User: Here is a minibinder designed against a DUF1415 domain-containing protein from Kingella. How does it sit on its target?

Target: MPHNPQPYLQATTEWLEKAVIGLNLCPFAKAPHNKGQIRIHVSFAKHLDAFLEDVDAEIRRLLDTPAETLETTLLVCATLFDDFLIFNDMLDAAEQAIEDNGATGIVQIAPFHPQFQFDGTDVDDIGNYTNRSPYPTLHFIREDSIEKAAQAFPDPAVIFERNIETLQKIGREGWEKLGISGCPIHHDKESAS

Starting design: MSFFAEVMREVFSENEGLSEKEMLRAVRRALRQKYGSLLMTRKLRKEFEELFEEHWEAYLESR

Predicted complex (target, then binder):
């Protein structure tokens, strides 16, 4: 079902609840999720230019919508960026779109990808799972939300280090027990049959 | 603060002939690759920008 967003929404919501919130990987996610303030939008863009139009639209939606209605957005790519290096190249353009839309200092982007790999790690290092989503995903976060959360976590490196320790503590077995359906190798597994 | 300086030293040492904008992009990319997220408060953003300007000025003087 190439135009059906429901499988992507389901997988992303499951990951958000079980991993991101359940393991406290992003301190910015729990409150807005509980308040229904997270938008999850699936892009079916077939080319980079069309995807960057979706990026522009989501940035402008956040600028134009009060935070109590829409605190944050997950933009999920159904159709592009299976290759992690190509995803990383796209992130340079997505960051430029923040500036081009006048959103510098207002909105920031955090990346998630099924094959996310921190520099200097082996592909199988469990710490890489802090940023492994079922599908390539951009998290658009308001700077005001970062400021509020930073009252408890002023140093991004503290969050990074605690997330790595969390994944190391639960290990691969703990990750698998979460029951998240996304698999980095088989993220579109249903289409193979 | 100190992880900013570490990343900047590494990026500046590995790249030659880049414009300021290209070097800033390279530093941002390196931070993203090492930490996954560049989520910064306004205070941290100002610290990053000031430190980048210091490294850029030193780089220009060494040419």
């Amino acid at each position: 079902m190439p135009h059906n967003p429901q499988p992507y929404l389901q997988a992303t919501t499951e990951w958000l609840e079980k991993a991101v919130i359940g393991l406290n990987l992003c301190p910015f996610a729990k409150a807005p999720h509980n308040k229904g303030q997270i938008r999850i939008h699936v892009s079916f863009a077939k080319h980079l230019d069309a995807f960057l139009e979706d990026v522009d639209a989501e940035i402008r939606r956040l600028l134009d919508t009060p935070a109590e209605t829409l605190e944050t957005t997950l933009l999920v790519c159904a159709t592009l960026f299976d290759d992690f290096l190509i995803f990383n190249d796209m992130l340079d353009a997505a960051e430029q779109a923040i500036e081009d839309n006048g959103a510098t200092g207002i909105v920031q982007i955090a990346p998630f990808h099924p094959q996310f790999q921190f520099d200097g790690t082996d592909v199988d290092d469990i710490g890489n799972y802090t940023n492994r989503s079922p599908y390539p995903t951009l998290h658009f976060i308001r700077e005001d939300s970062i400021e509020k959360a930073a009252q408890a976590f002023p140093d991004p490196a503290v969050i990074f280090e605690r997330n790595i320790e969390t994944l190391q503590k639960i290990g691969r077995e703990g990750w698998e027990k979460l029951g998240i359906s996304g698999c980095p190798i088989h993220h579109d597994k249903e289409s193979a049959s | 603060m100190s992880f900013f300086a570490e990343v900047m030293r590494e990026v500046f040492s590995e790249n030659e002939g880049l414009s300021e904008k290209e070097m800033l992009r390279a530093v941002r990319r390196a931070l993203r690759q090492k930490y996954g997220s560049l989520l910064m408060t306004r205070k941290l953003r100002k610290e990053f920008e000031e430190l980048f300007e210091e490294h850029w000025e030193a780089y220009l003087e060494s040419r």

Advisor: The structures and binding outcomes here are all computed, not measured. In the binder's second helix, R29 and R32 form salt bridges with an acidic patch, target D89, D92 and E95. The following loop rests L39 against target F28, I141 and I146. In the third helix, R42 and R45 meet another acidic patch, target E143, D144 and E147.

User: In helix 2, K21 grazes target Q96 and R25 rests on target D92. Does K21R with R25K improve complementarity?

Advisor: No, predicted binding is about the same. R21 forms a salt bridge with target E99 and K25 a hydrogen bond with target Q96, apparently an even trade. The starting design stays.

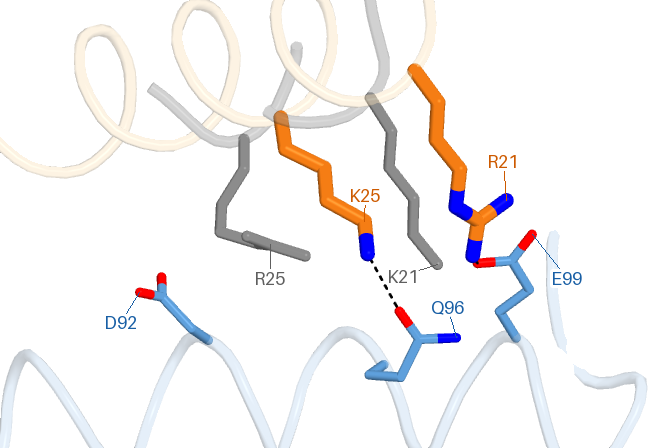
K21R and R25K near target D92, Q96 and E99, with old side chains gray, new ones orange and target residues blue. Each close-up shows one of several predicted models, with close polar atoms joined by dashes; the discussion ignores those that don't recur across predictions.

User: R32 touches target L91 and P111, bonds to the target's N88 backbone and pairs with its D92 and E95. How does R32Y affect recognition?

Advisor: Predicted recognition improves, and R32Y joins the best design so far. The tyrosine nestles against target F84, N88, L91, P111 and F116, and hydrogen-bonds to the P111 backbone. Filling this largely hydrophobic pocket probably outweighs the lost salt bridges.

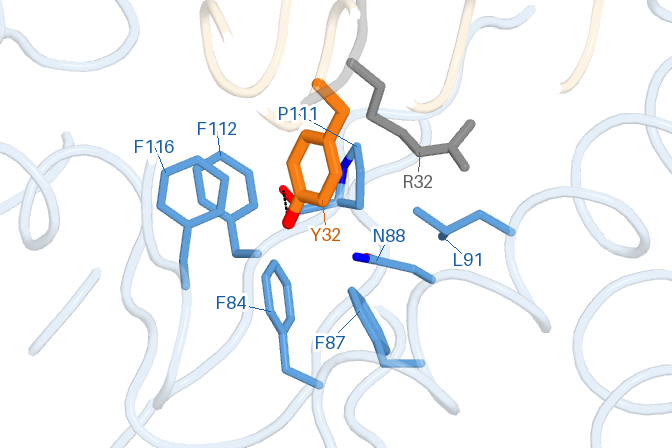
R32Y among target F84, N88, L91, P111 and F116.

User: Nearby, R28 brushes target E95 and R29 pairs with target D89. If R28I and R29H were the only differences from the best design so far, would binding remain the same?

Advisor: No, it is predicted to fall sharply, so both are dropped. I28 lies against target E95 and H29 against target N88, while Y32 loses its packing with target F84 and N88. Disturbing that pocket may matter, but neither change can be blamed alone.

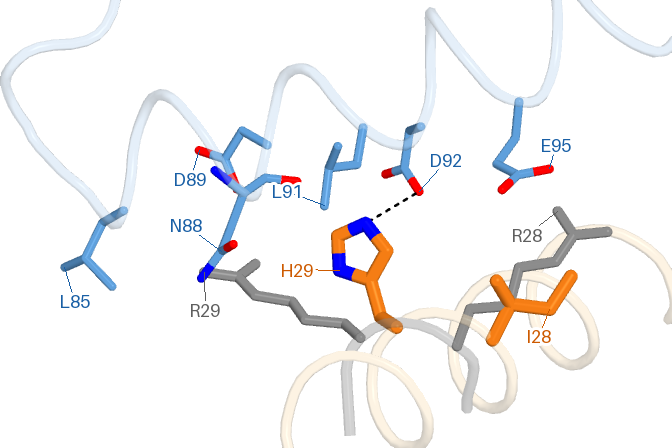
R28I and R29H near target N88, D89 and E95.

User: Identify the impact of R29N alone, which replaces the same partner of target D89.

Advisor: Predicted binding strength is essentially unaffected, and R29 stays. The asparagine only skims target N88, so the salt bridge seems dispensable, and its loss alone is unlikely to explain the previous trial.

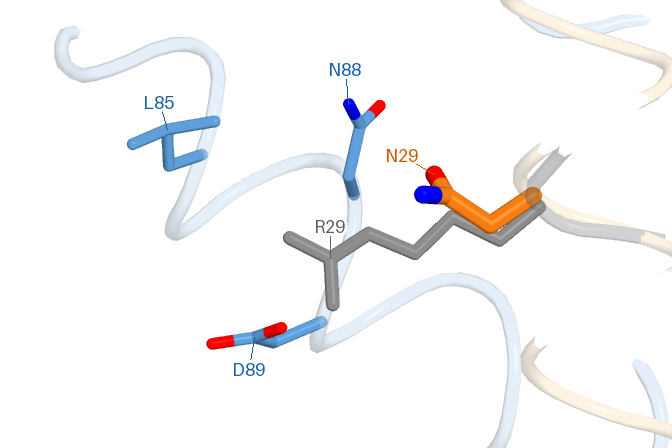
R29N beside target L85, N88 and D89.

User: In the loop, G36 lies lightly against target F116, F118 and N131, and L39 contacts target F28, I141 and I146. Suppose G36Y and L39I were present. Would this be a poorer binder?

Advisor: Yes, a far poorer one in the prediction, and neither is kept. I39 retains the leucine's partners, Y36 hardly engages target F118, and Y32 loses its bond to target P111. A bulky ring replacing glycine may unseat this region, though L39I could contribute.

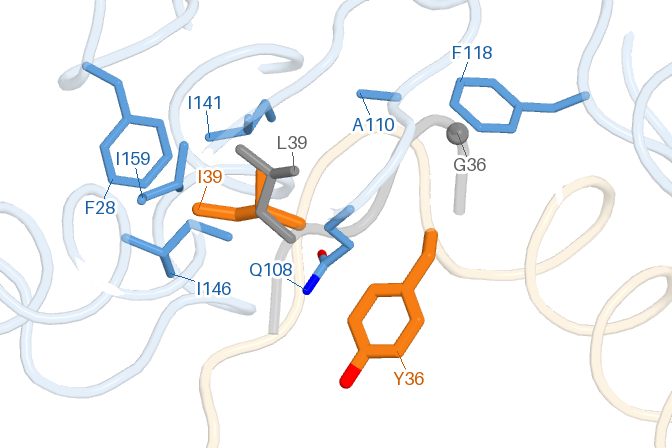
G36Y and L39I near target F28, F118, I141 and I146.

User: Y32 fills its pocket, and Y35, also in helix 2, leans on target F160. Does Y32N with Y35F improve the fit?

Advisor: No, modelled binding is much worse, so both tyrosines stay. F35 still meets target F160, but N32 scarcely reaches target P111 and F116. The vacated pocket is the likelier cause, although this pair does not isolate it.

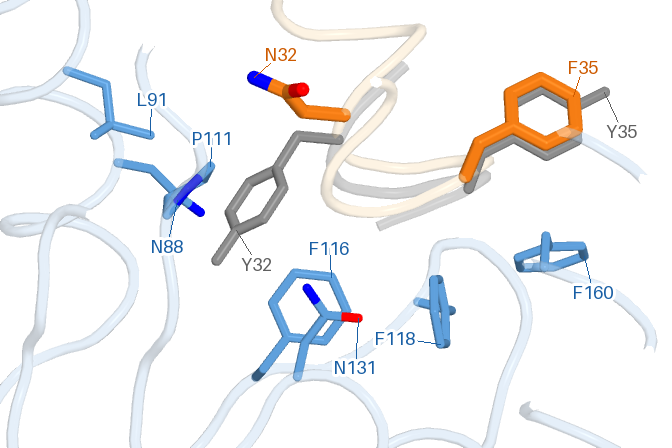
Y32N and Y35F near target P111, F116 and F160.

User: L39 sits against target F28, I141 and I146, while L44 in helix 3 now has no steady contact. Can you help me understand the effect of L39V with L44E?

Advisor: Recognition is predicted to improve, and both changes are carried forward. V39 keeps only target I146, E44 has no steady partner, and R28 settles onto target E95. These contacts do not readily explain the gain or show which change supplies it.

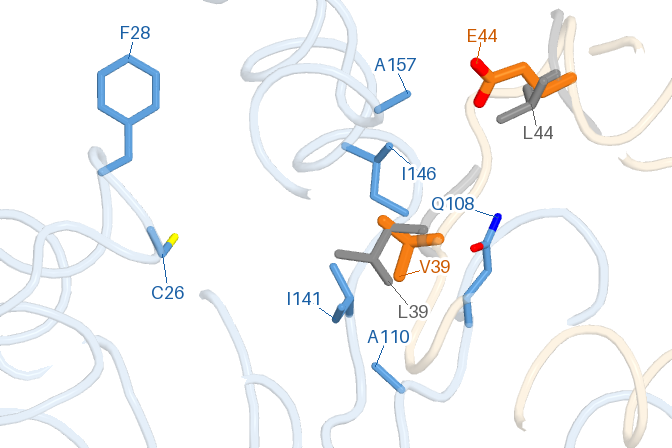
L39V and L44E with target F28, I141 and I146.

User: R25 rests on target D92. In helix 3, R42 pairs with target E143 and D144, and its backbone bonds to target E147. With R25M and R42K, would binding remain the same?

Advisor: Yes, it is expected to stay about level, so neither is adopted. M25 lies along target D92 and E95, and K42 keeps only the backbone bond. The R42 salt bridges may therefore add little.

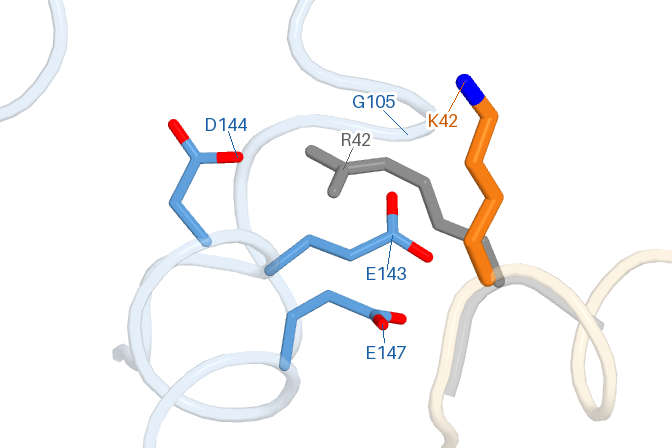
R42K near target E143, D144 and E147.

User: Y32 contacts target F84, N88, L91, P111 and F116. What is the impact of Y32I?

Advisor: Computed binding strength decreases, and Y32 stays. Isoleucine only brushes the pocket and cannot make the side-chain hydrogen bond to target P111. Hydrophobic character alone appears insufficient.

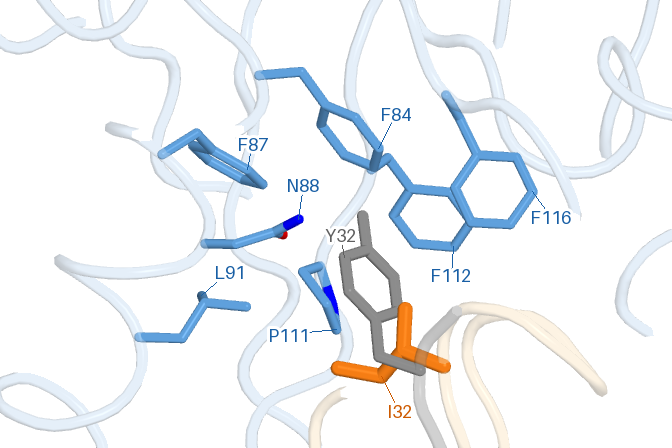
Y32I among target F84, L91, P111 and F116.

User: R45, in helix 3, forms a salt bridge with target E143. Would R45S make a poorer binder?

Advisor: No, it is predicted to be about as good, and R45 is retained. Serine just reaches target Q108, while R42 gains a hydrogen bond to the backbone of target G105. The lost bridge seems either minor or compensated.

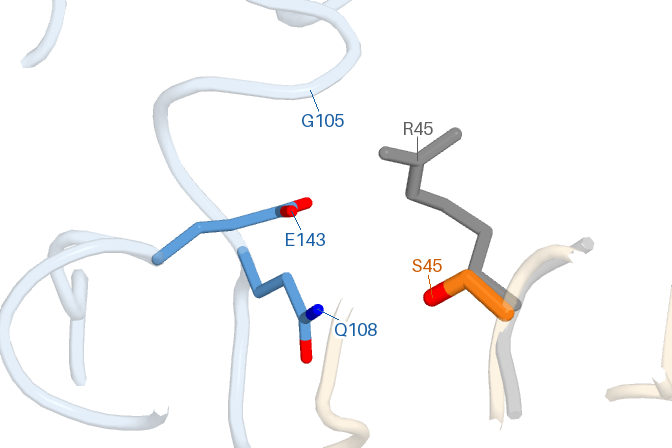
R45S near target G105, Q108 and E143.

User: With Y32 in the pocket and R42 on the acidic patch around target E143, does Y32A plus R42K improve complementarity?

Advisor: No, predicted binding worsens greatly, and the pair is discarded. A32 makes only glancing contact with target F116, and K42 keeps just its backbone bond to target E147. Since R42K is tolerated alongside R25M, losing the ring is the probable cause.

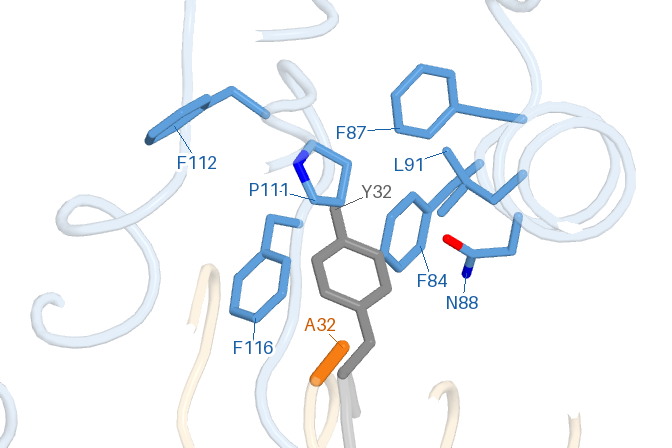
Y32A among target F84, L91, P111 and F116.

User: How does R42H affect recognition, given the arginine's salt bridges to target E143 and D144?

Advisor: Modelled recognition looks essentially the same, so R42 stays. Histidine lies against target E143 and E147 and bonds to them through its backbone. A bond to target E147 survives with arginine, lysine or histidine, which may explain this position's tolerance.

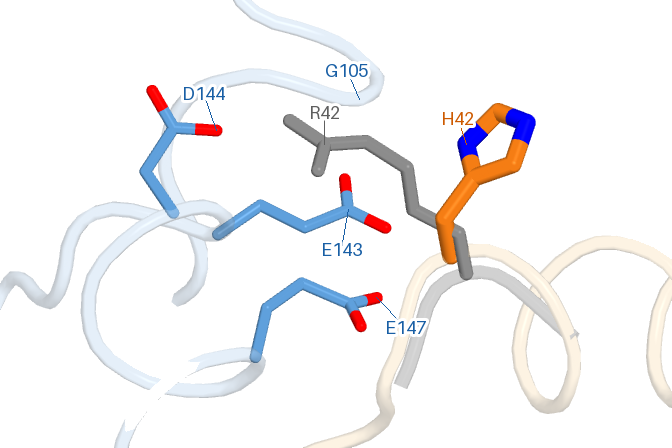
R42H near target E143, D144 and E147.

User: Q33, in helix 2, shares a backbone hydrogen bond with target D119. Loop residue S37 touches target A110 and F112 and bonds to target P111 and N131. With Q33L and S37A, would binding remain the same?

Advisor: No, it is predicted to increase, and both enter the best design so far. L33 keeps the backbone bond and adds packing against target F84. A37 fits against target A110, P111 and F112, its backbone still bonded to target N131. Nonpolar side chains plausibly suit this hydrophobic surface, though their separate contributions are unknown.

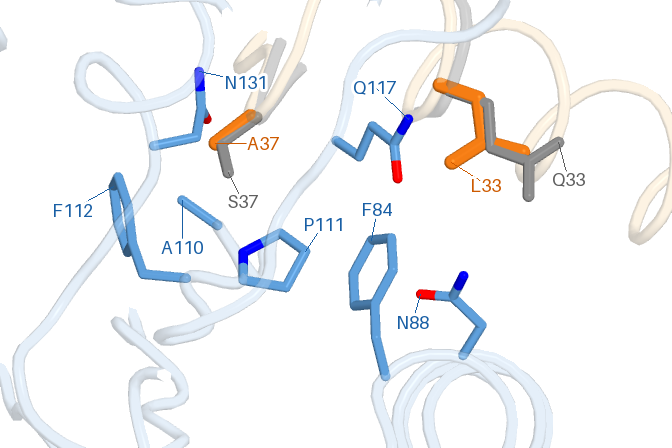
Q33L and S37A near target F84, A110, P111, F112 and N131.

User: Identify the impact of G36D, where the glycine lightly touches target F116, F118 and N131.

Advisor: Predicted binding strength decreases, so G36 stays. Aspartate presses against target F118 and F160 and hydrogen-bonds to target N131, while Y32 loses target F84. Crowding a charge among aromatic rings probably costs more than the new contacts return.

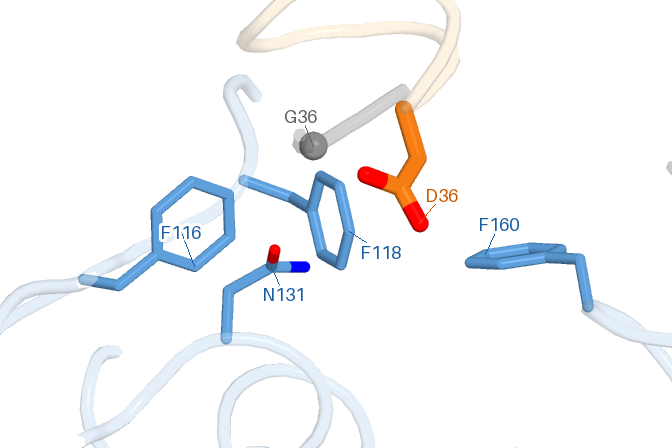
G36D among target F116, F118, N131 and F160.

User: F3, in helix 1, rests on target A157. Suppose F3L were present with G36Q, at that same glycine. Would the binder be poorer?

Advisor: Yes, it is predicted to be far poorer, and neither is kept. L3 has no steady contact. Q36 meets target F118, N131 and F160, but Y32, Y35 and A37 each lose a contact. Every replacement tried for G36 accompanies a decline, suggesting tight space or a backbone shape that needs glycine, although F3L may share the blame.

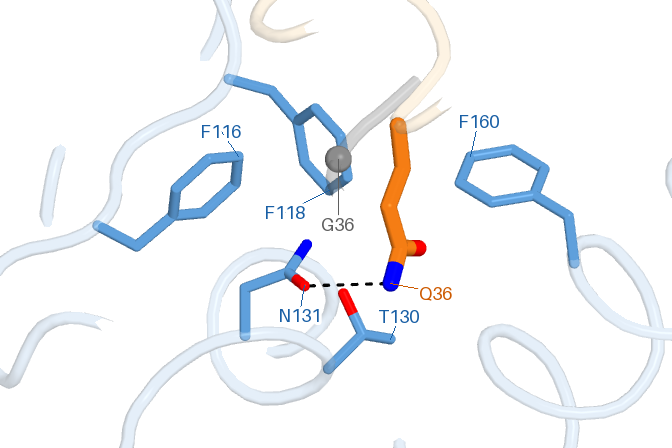
G36Q among target F118, N131 and F160.

User: Y35 leans on target F160. Does Y35H improve complementarity?

Advisor: No, computed binding is about unchanged, and Y35 stays. Histidine only grazes target F118 and F160, so close packing here seems optional.

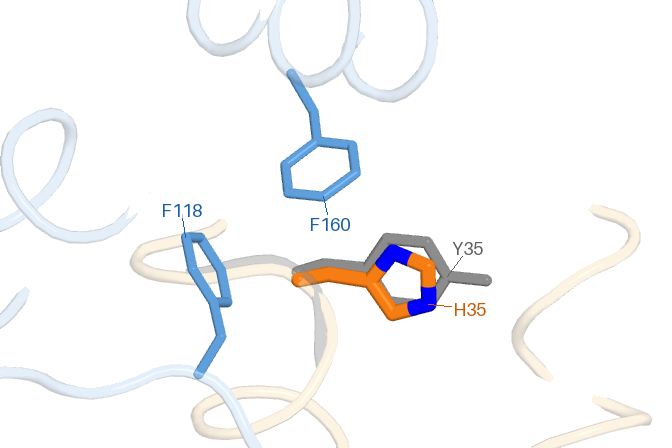
Y35H beside target F118 and F160.

User: Y32 now contacts target F84, L91, P111 and F116. What does Y32K do to recognition?

Advisor: Predicted recognition suffers, so the tyrosine remains. Lysine reaches target L91 and P111 but loses the aromatic neighbours and the hydrogen bond. Like the original arginine, a flexible charged chain seems a poorer match for this pocket.

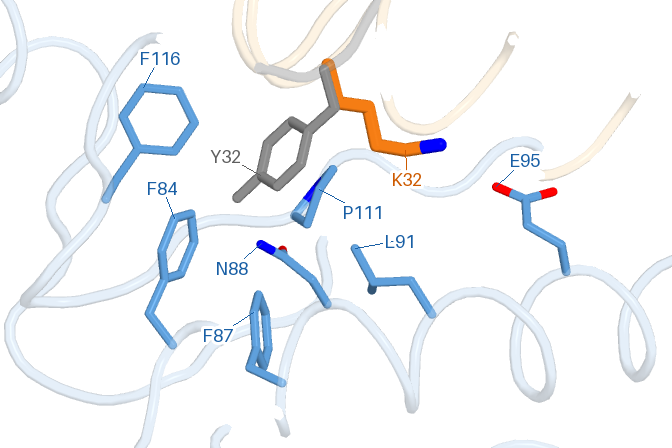
Y32K among target F84, L91, P111 and F116.

User: R29 now engages target N88, D89 and D92, and R42 engages target E143, D144 and E147. With R29K and R42K, would binding remain the same?

Advisor: Yes, roughly the same in the prediction, and both arginines stay. K29 retains target N88 and D89, and K42 its backbone bond to target E147. This fits the tolerance seen with R29N and R42H.

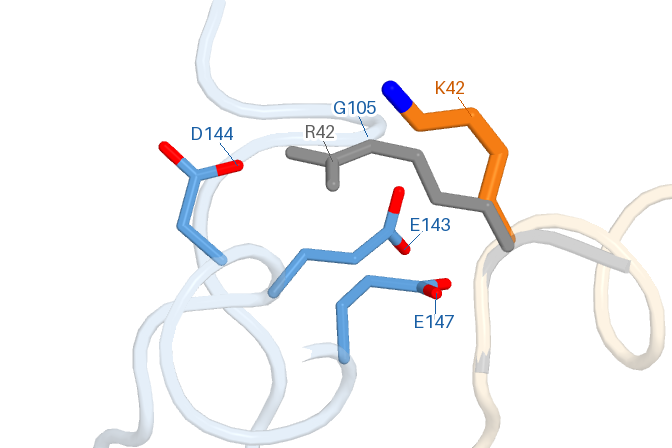
R42K beside target E143, D144 and E147.

User: Which design is best overall?

Advisor: It carries R32Y, Q33L, S37A, L39V and L44E. It is predicted to bind far better than the start, with a confidently modelled interface.

Final design: MSFFAEVMREVFSENEGLSEKEMLRAVRRALYLKYGALVMTRKERKEFEELFEEHWEAYLESR

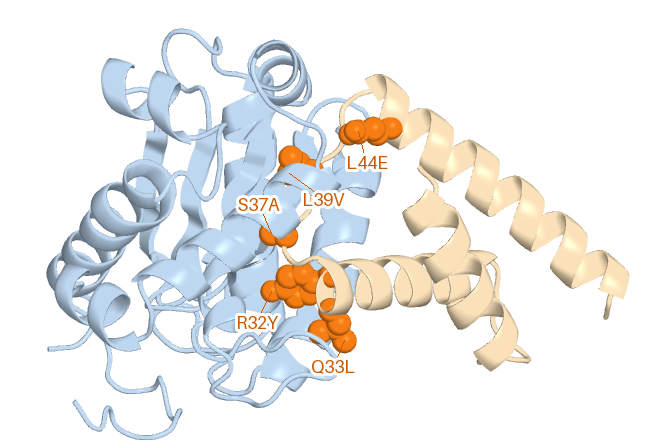
The final complex, with the target pale blue, the binder pale orange and side chains that differ from the start as orange spheres.

User: What does this target want from a binder?

Advisor: The predictions favor tyrosine at binder position 32, filling the pocket of target F84, L91, P111 and F116 and bonding to the P111 backbone. They also favor glycine at 36, nonpolar L33 and A37 as a pair, and V39 together with E44, for less clear reasons.

Binder positions 29, 42 and 45 face acidic patches, yet each tolerates the loss of its salt bridges, and position 35 accepts histidine. The things to avoid, by these predictions, are small, aliphatic or charged residues at 32, added bulk or charge at 36, and R28I combined with R29H.